User: My target is toxin YkfI from Enterobacterales.

Target sequence: MMQTQQFWQATASALLARHFGLTLNDTDLCDEACVDALQKAGIKPFEAINDLVDKYHLTHLDGAAYRPRSPYLTAADELIAGLEAGATLGFIGHP

Starting nanobody, numbered sequentially: QVQLQESGGGLVQPGGSLRLSCAASGTISSIKLLGWYRQAPGKERELVASIYRESRIYYAESVEGRFTISRDNVKNTLYLQMNSLKPEDTAMYYCRDFSPSSWGQGTQVTVSS

The two are predicted to dock like this:
Amino acid sequence: MMQTQQFWQATASALLARHFGLTLNDTDLCDEACVDALQKAGIKPFEAINDLVDKYHLTHLDGAAYRPRSPYLTAADELIAGLEAGATLGFIGHP
Amino acid sequence: QVQLQESGGGLVQPGGSLRLSCAASGTISSIKLLGWYRQAPGKERELVASIYRESRIYYAESVEGRFTISRDNVKNTLYLQMNSLKPEDTAMYYCRDFSPSSWGQGTQVTVSS
Repeated sequence: MMQTQQFWQATASALLARHFGLTLNDTDLCDEACVDALQKAGIKPFEAINDLVDKYHLTHLDGAAYRPRSPYLTAADELIAGLEAGATLGFIGHP
Repeated sequence: QVQLQESGGGLVQPGGSLRLSCAASGTISSIKLLGWYRQAPGKERELVASIYRESRIYYAESVEGRFTISRDNVKNTLYLQMNSLKPEDTAMYYCRDFSPSSWGQGTQVTVSS
């Protein structure tokens, strides 16, 4: 089953908001054609966002509950964001 | 902003080969994904091939095994080697930098029997 573009973008949105205070519309990841091409290439949301970290020298939000040593997102960050995105979209049980 | 210029199109017989080039100038995109699209008359543009950074490559099923995408980071140039061309490959071919999304004027590939 192909992971939906909706889930990819929800995961990306969660990562952007949680770590950098950004929205999809602040980035090229709001462009559905861009996301489609990334998905077809097997590029995960955190990988695409790390390109943005490089380009714009992003740093994690001050006052976040967690302060990672690296500005880059990891697969673990995405796992958490994916659980949040799945709950929001109704793929996973929501309390 | 980045400017993209496609070249290398032309008229070729079935079974022939062409190599398309896409020269990029200006600001390089924030997303490291580049690709080739094509549009035949009366059809929507379709993604033909893409390359991420230099290692993750996608090909549309209709071209896999016949087309090869590559890039030259020194020349900032994206290539599409098209072998075993068929009449159904006839289309306007566009290269694309996915951030921000912009399209060049394209280069025409015509495969006639």

Reply: All structures and binding outcomes here are computed, and none has been measured.

User: Can T27V in CDR1 with S99Y in CDR3 be regarded as beneficial?

Reply: No, the pair is predicted to be inconsequential, so the starting design stays. Position 27 loses a marginal contact with target K55. Y99 trades serine's hydrogen bond to target D28 for packing against L38 and L52 and a backbone hydrogen bond to K55. Gains and losses may cancel.

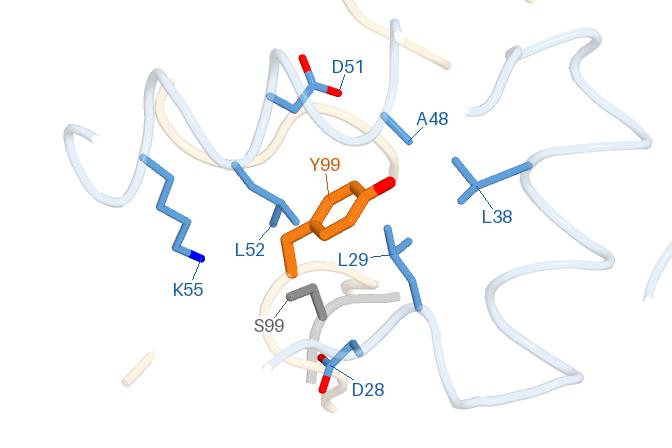
S99Y near target D28, L38, L52 and K55, with the old side chain gray, the new orange and target residues blue. Here and below, any dashes link polar atoms that lie close in one sampled model; the description keeps to bonds found in a majority of the models.

User: True or false: L33I in CDR1 changes predicted binding very little.

Reply: False; predicted binding improves, making this the best design so far. Like leucine, isoleucine rests against target A37 and L38, but binder I31 now also reaches C34 and L38, and binder Y52 reaches L38. Isoleucine's branching may seat its neighbors better on this hydrophobic patch.

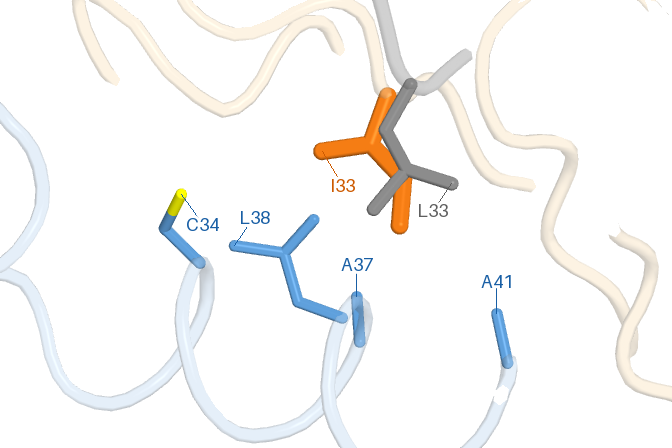
L33I beside target C34, A37 and L38.

User: Is weaker binding predicted with S50M in CDR2?

Reply: Yes, much weaker binding is predicted. Serine hydrogen-bonds to the backbone of target A37, whereas the variant has no reliable pose. Methionine lacks the hydroxyl and may be too large here.

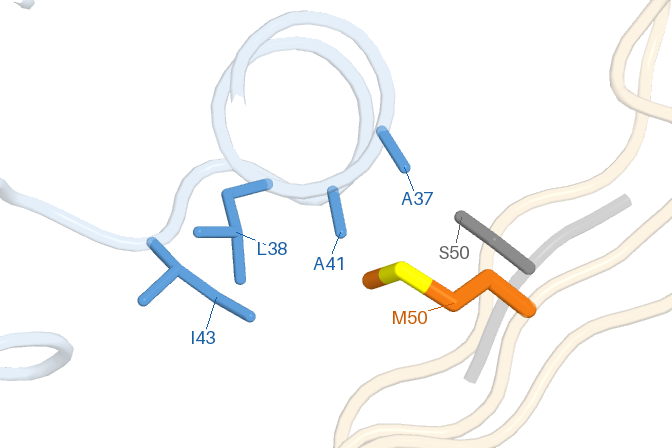
S50M near target A37, L38 and A41.

User: True or false: Y58W in CDR2 with S101N in CDR3 strengthens predicted binding.

Reply: True, modelled binding improves, and both carry forward. Tryptophan lies against target K40 and A41, as tyrosine does, while position 101 loses its hydrogen bond to target D31. The broader ring may cover lysine's hydrocarbon stem better, but neither substitution is tested alone.

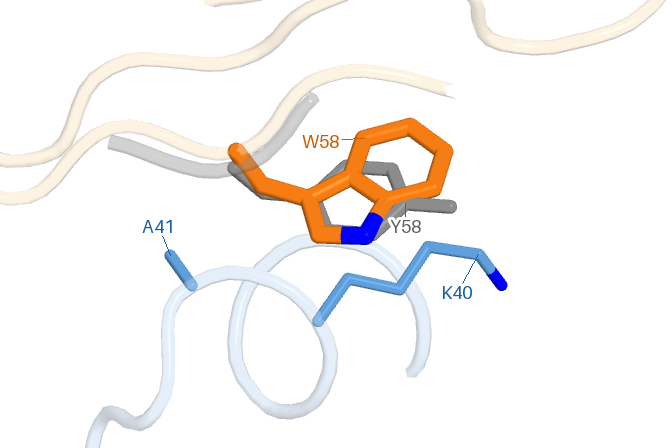
Y58W beside target K40 and A41.

User: Should I prioritize S29V in CDR1?

Reply: No, deprioritize it; predicted binding falls sharply. Serine has no persistent target contact, and valine only grazes target K55, so the contacts don't explain the drop.

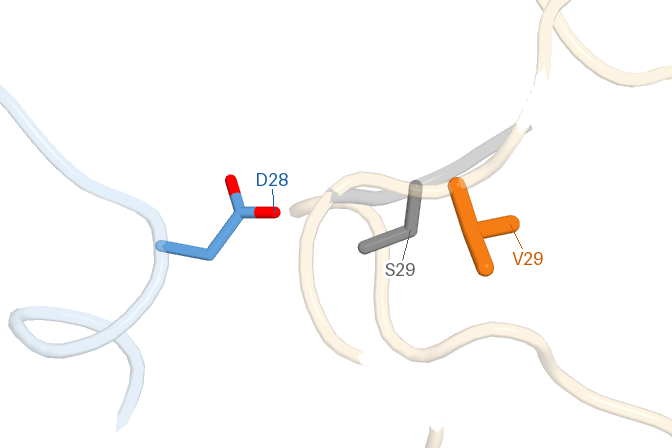
S29V with target D28.

User: Can R96P with P100E, both in CDR3, be regarded as beneficial?

Reply: No, they are predicted to be detrimental. Position 96 loses light contacts with target D31 and A33, and position 100 with D28. Despite new framework contacts, binder I31 leaves target L29, L38 and L52. Moving a proline may reshape the loop, and the added negative charge may suit these aspartates poorly.

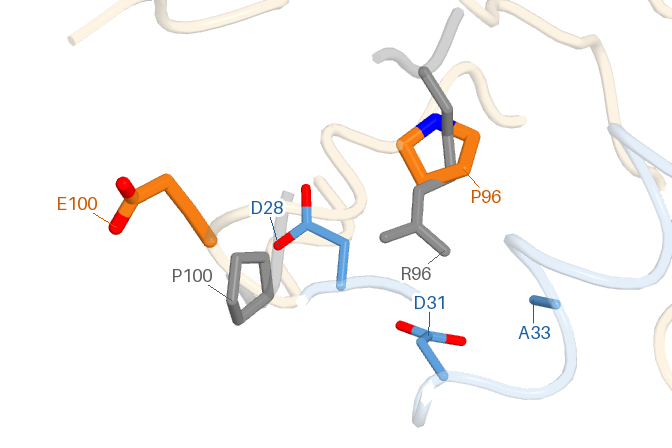
R96P and P100E near target D28, D31 and A33.

User: True or false: R53K with R56V, both in CDR2, changes predicted binding very little.

Reply: False; predicted binding deteriorates greatly, and no pose is dependable. Binder R53 forms salt bridges with target D51 and D54. Binder R56 pairs with target E47, lies against I43 and hydrogen-bonds to G42's backbone. Lysine keeps its charge, whereas valine loses both charge and reach, making R56V the likelier cause.

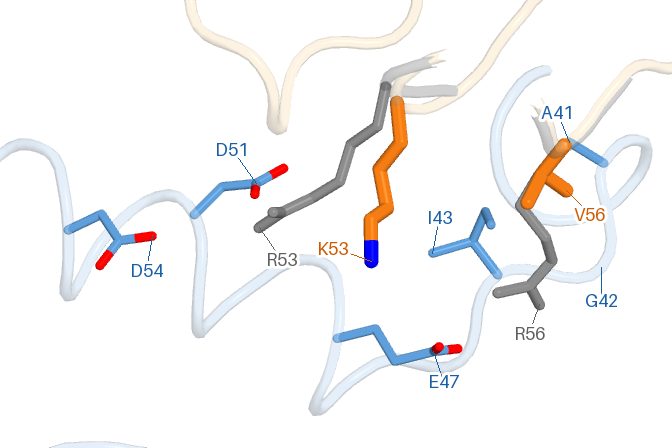
R56V and R53K laid onto the earlier design's pose, near target G42, I43, E47, D51 and D54.

User: Is weaker binding expected from R53K with I57Y, also in CDR2?

Reply: No; better binding is predicted, and this becomes the best design so far. K53 keeps the salt bridge to target D51 but not D54. Y57 brushes target A41, where isoleucine has no lasting contact. Binder W58 loses A41, while binder I31 gains target A48. Neither substitution earns sole credit, but lysine's acceptability here further implicates R56V in the previous step.

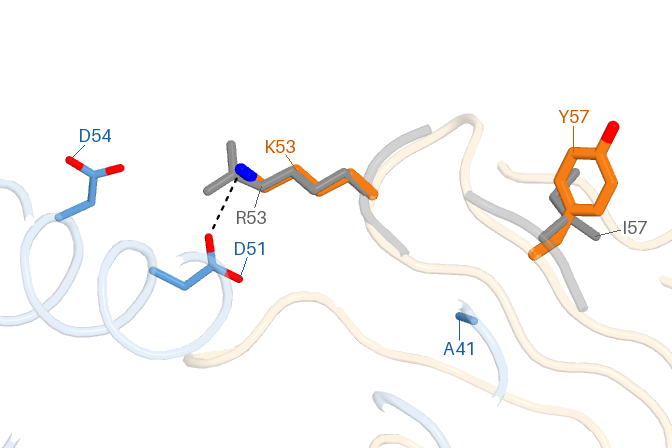
R53K and I57Y near target A41, D51 and D54.

User: True or false: K32M in CDR1 with S99G strengthens predicted binding.

Reply: False; computed binding gets much weaker. Position 32 loses its backbone hydrogen bond to target D51, and glycine cannot replace serine's bond to D28. Binder S30 also loses its hydrogen bond to target Y56, and binder I31 leaves A48, suggesting that CDR1 shifts.

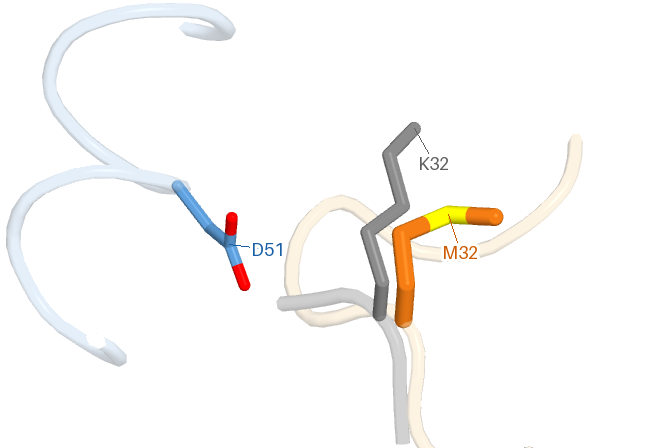
K32M beside target D51.

User: Should I prioritize S30Y in CDR1 with S99G?

Reply: No; predicted binding falls steeply. Y30 leans on target K55 instead of hydrogen-bonding to Y56, and G99 merely skims target D28. Binder I28 loses its backbone hydrogen bond to K55, and binder I31 loses A48. Both serines seem to be useful polar anchors.

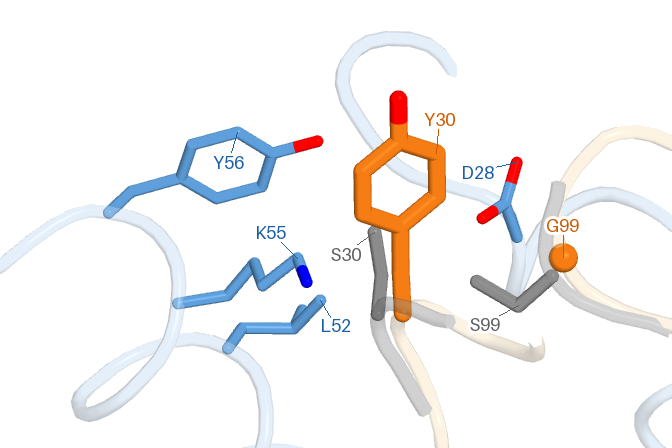
S30Y and S99G near target D28, K55 and Y56.

User: Can S30Y alone be regarded as beneficial?

Reply: No, it is predicted to be detrimental, though less so than the pair. Tyrosine again packs against target K55, and the bonds from binder S30 and I28 disappear. The ring is probably too bulky for that arrangement, and the milder loss suggests S99G adds harm in the pair.

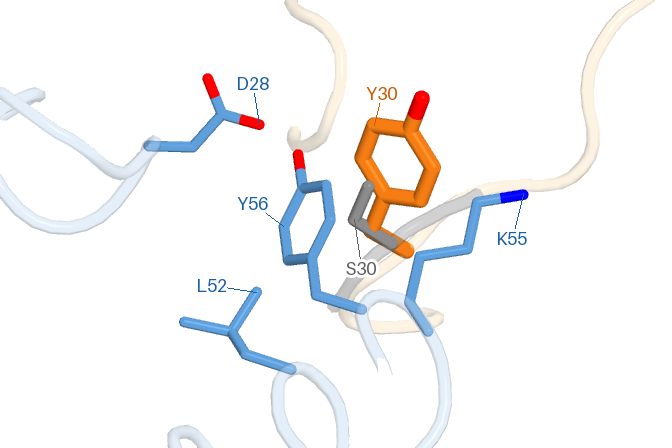
S30Y beside target K55 and Y56.

User: True or false: I33P with F98L in CDR3 changes predicted binding very little.

Reply: False; modelled binding deteriorates severely, with no convincing pose. Binder I33 covers target A37 and L38, and binder F98 covers A33, C34 and A37. Proline may distort the backbone and leucine offers less surface, so either could undermine this hydrophobic contact.

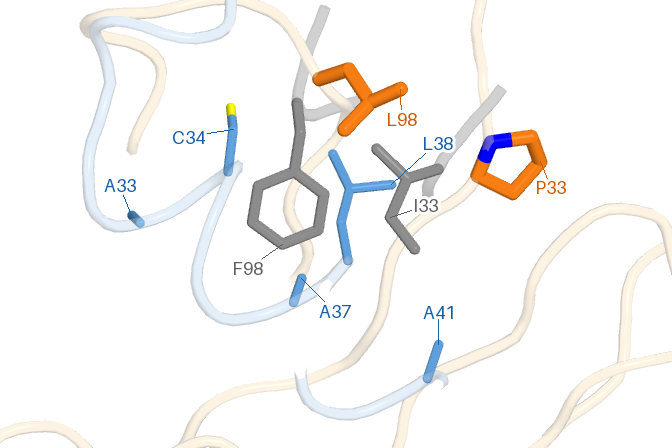
F98L and I33P near target A33, C34, A37 and L38.

User: Is weaker binding expected from K32M with S55G in CDR2?

Reply: Yes, weaker binding is predicted. Position 55 makes no lasting contact either way. M32 nestles against target L38, A48 and D51 but loses the backbone hydrogen bond. Binder S99 gains a bond to target K55, yet binder I28 and S30 lose theirs, and I31 leaves target L29. The new contacts apparently fail to compensate.

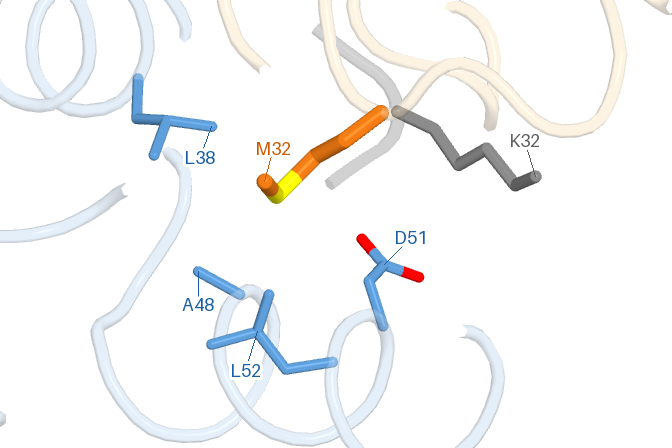
K32M near target L38, A48, D51 and L52.

User: True or false: K32M alone strengthens predicted binding.

Reply: False; predicted binding gets far weaker. Methionine touches target D51 without the backbone hydrogen bond, while binder S30 loses target Y56 and binder I31 loses A48. Every M32 variant lacks that backbone bond, so lysine may help position the loop beside the acidic D51. The contacts don't establish why adding S55G softens the loss.

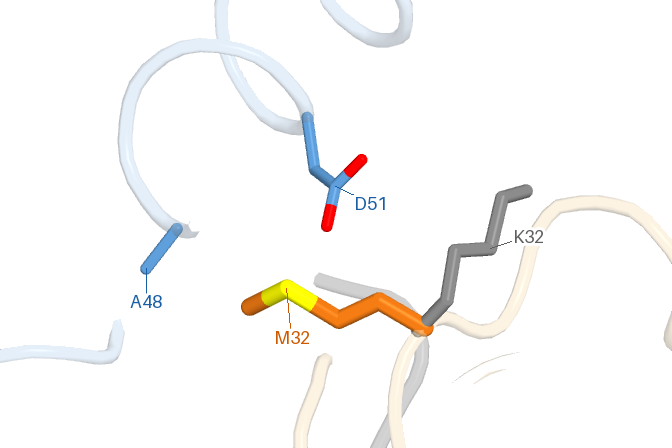
K32M beside target A48 and D51.

User: Should I prioritize I31Y in CDR1 with R56D?

Reply: No; expected binding drops sharply, and the pose is uncertain. Binder I31 fits among target L29, L38, A48 and L52, where tyrosine may be too large. Aspartate puts a like charge where arginine forms a salt bridge with target E47, inviting repulsion. Either could be responsible.

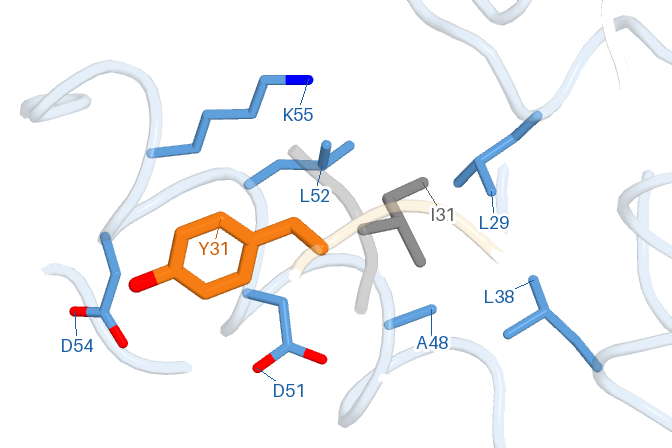
I31Y near target L29, L38, A48 and L52.

User: Can I31Y with I33M be regarded as beneficial?

Reply: No, they are predicted to be strongly detrimental. M33 still meets target A37 and L38, but Y31 leaves the hydrophobic cluster and only grazes D51. Binder I28, S30 and K32 lose their hydrogen bonds, although S99 gains one to target K55. Tyrosine plausibly displaces CDR1, but I33M may contribute.

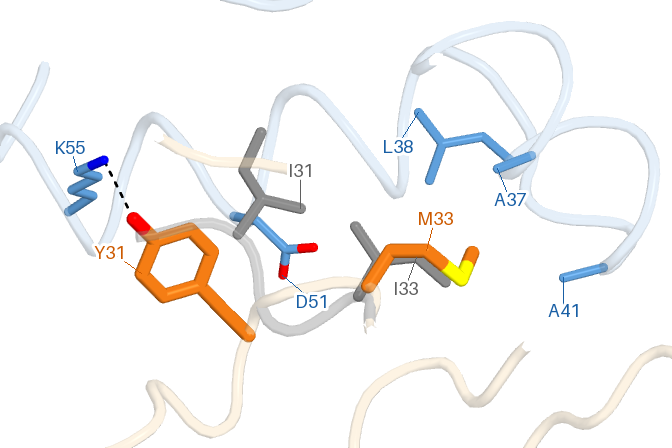
I31Y and I33M near target A37, L38 and D51, with the old binder laid onto the new pose.

User: Which design is best overall?

Reply: The one carrying L33I, R53K, I57Y, Y58W and S101N. It is predicted to bind far better than the start, with moderate confidence in its interface.

Its sequence: QVQLQESGGGLVQPGGSLRLSCAASGTISSIKILGWYRQAPGKERELVASIYKESRYWYAESVEGRFTISRDNVKNTLYLQMNSLKPEDTAMYYCRDFSPNSWGQGTQVTVSS

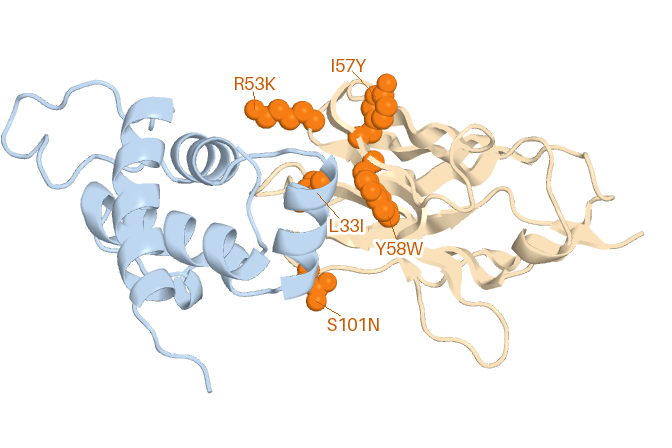
The final complex, target pale blue and binder pale orange, with side chains that differ from the start as orange spheres.

User: What does this target want from a binder?

Reply: The predictions favor hydrophobic side chains fitted to its helices: binder I31 against target L29, L38, A48 and L52, I33 against A37 and L38, and F98 against A33, C34 and A37. Aromatic binder residues extend the surface, with Y52 on target L38 and I43, also hydrogen-bonding to E47 and D51, and W58 on K40.

They also favor positive charges facing the target's acids: binder K32 and K53 at D51, R56 at E47, and R96 at D31. Small serines suit binder positions 29, 30 and 50, with S30 bonding to target Y56 and I28's backbone bond holding K55. Binder S99 anchors target D28, though tyrosine appears tolerable alongside T27V.

The predictions argue against S29V, S30Y, K32M and S50M individually. From paired substitutions, they also discourage tyrosine at 31, proline at 33 or 96, leucine at 98, glycine at 99, glutamate at 100 and removing the positive charge at 56.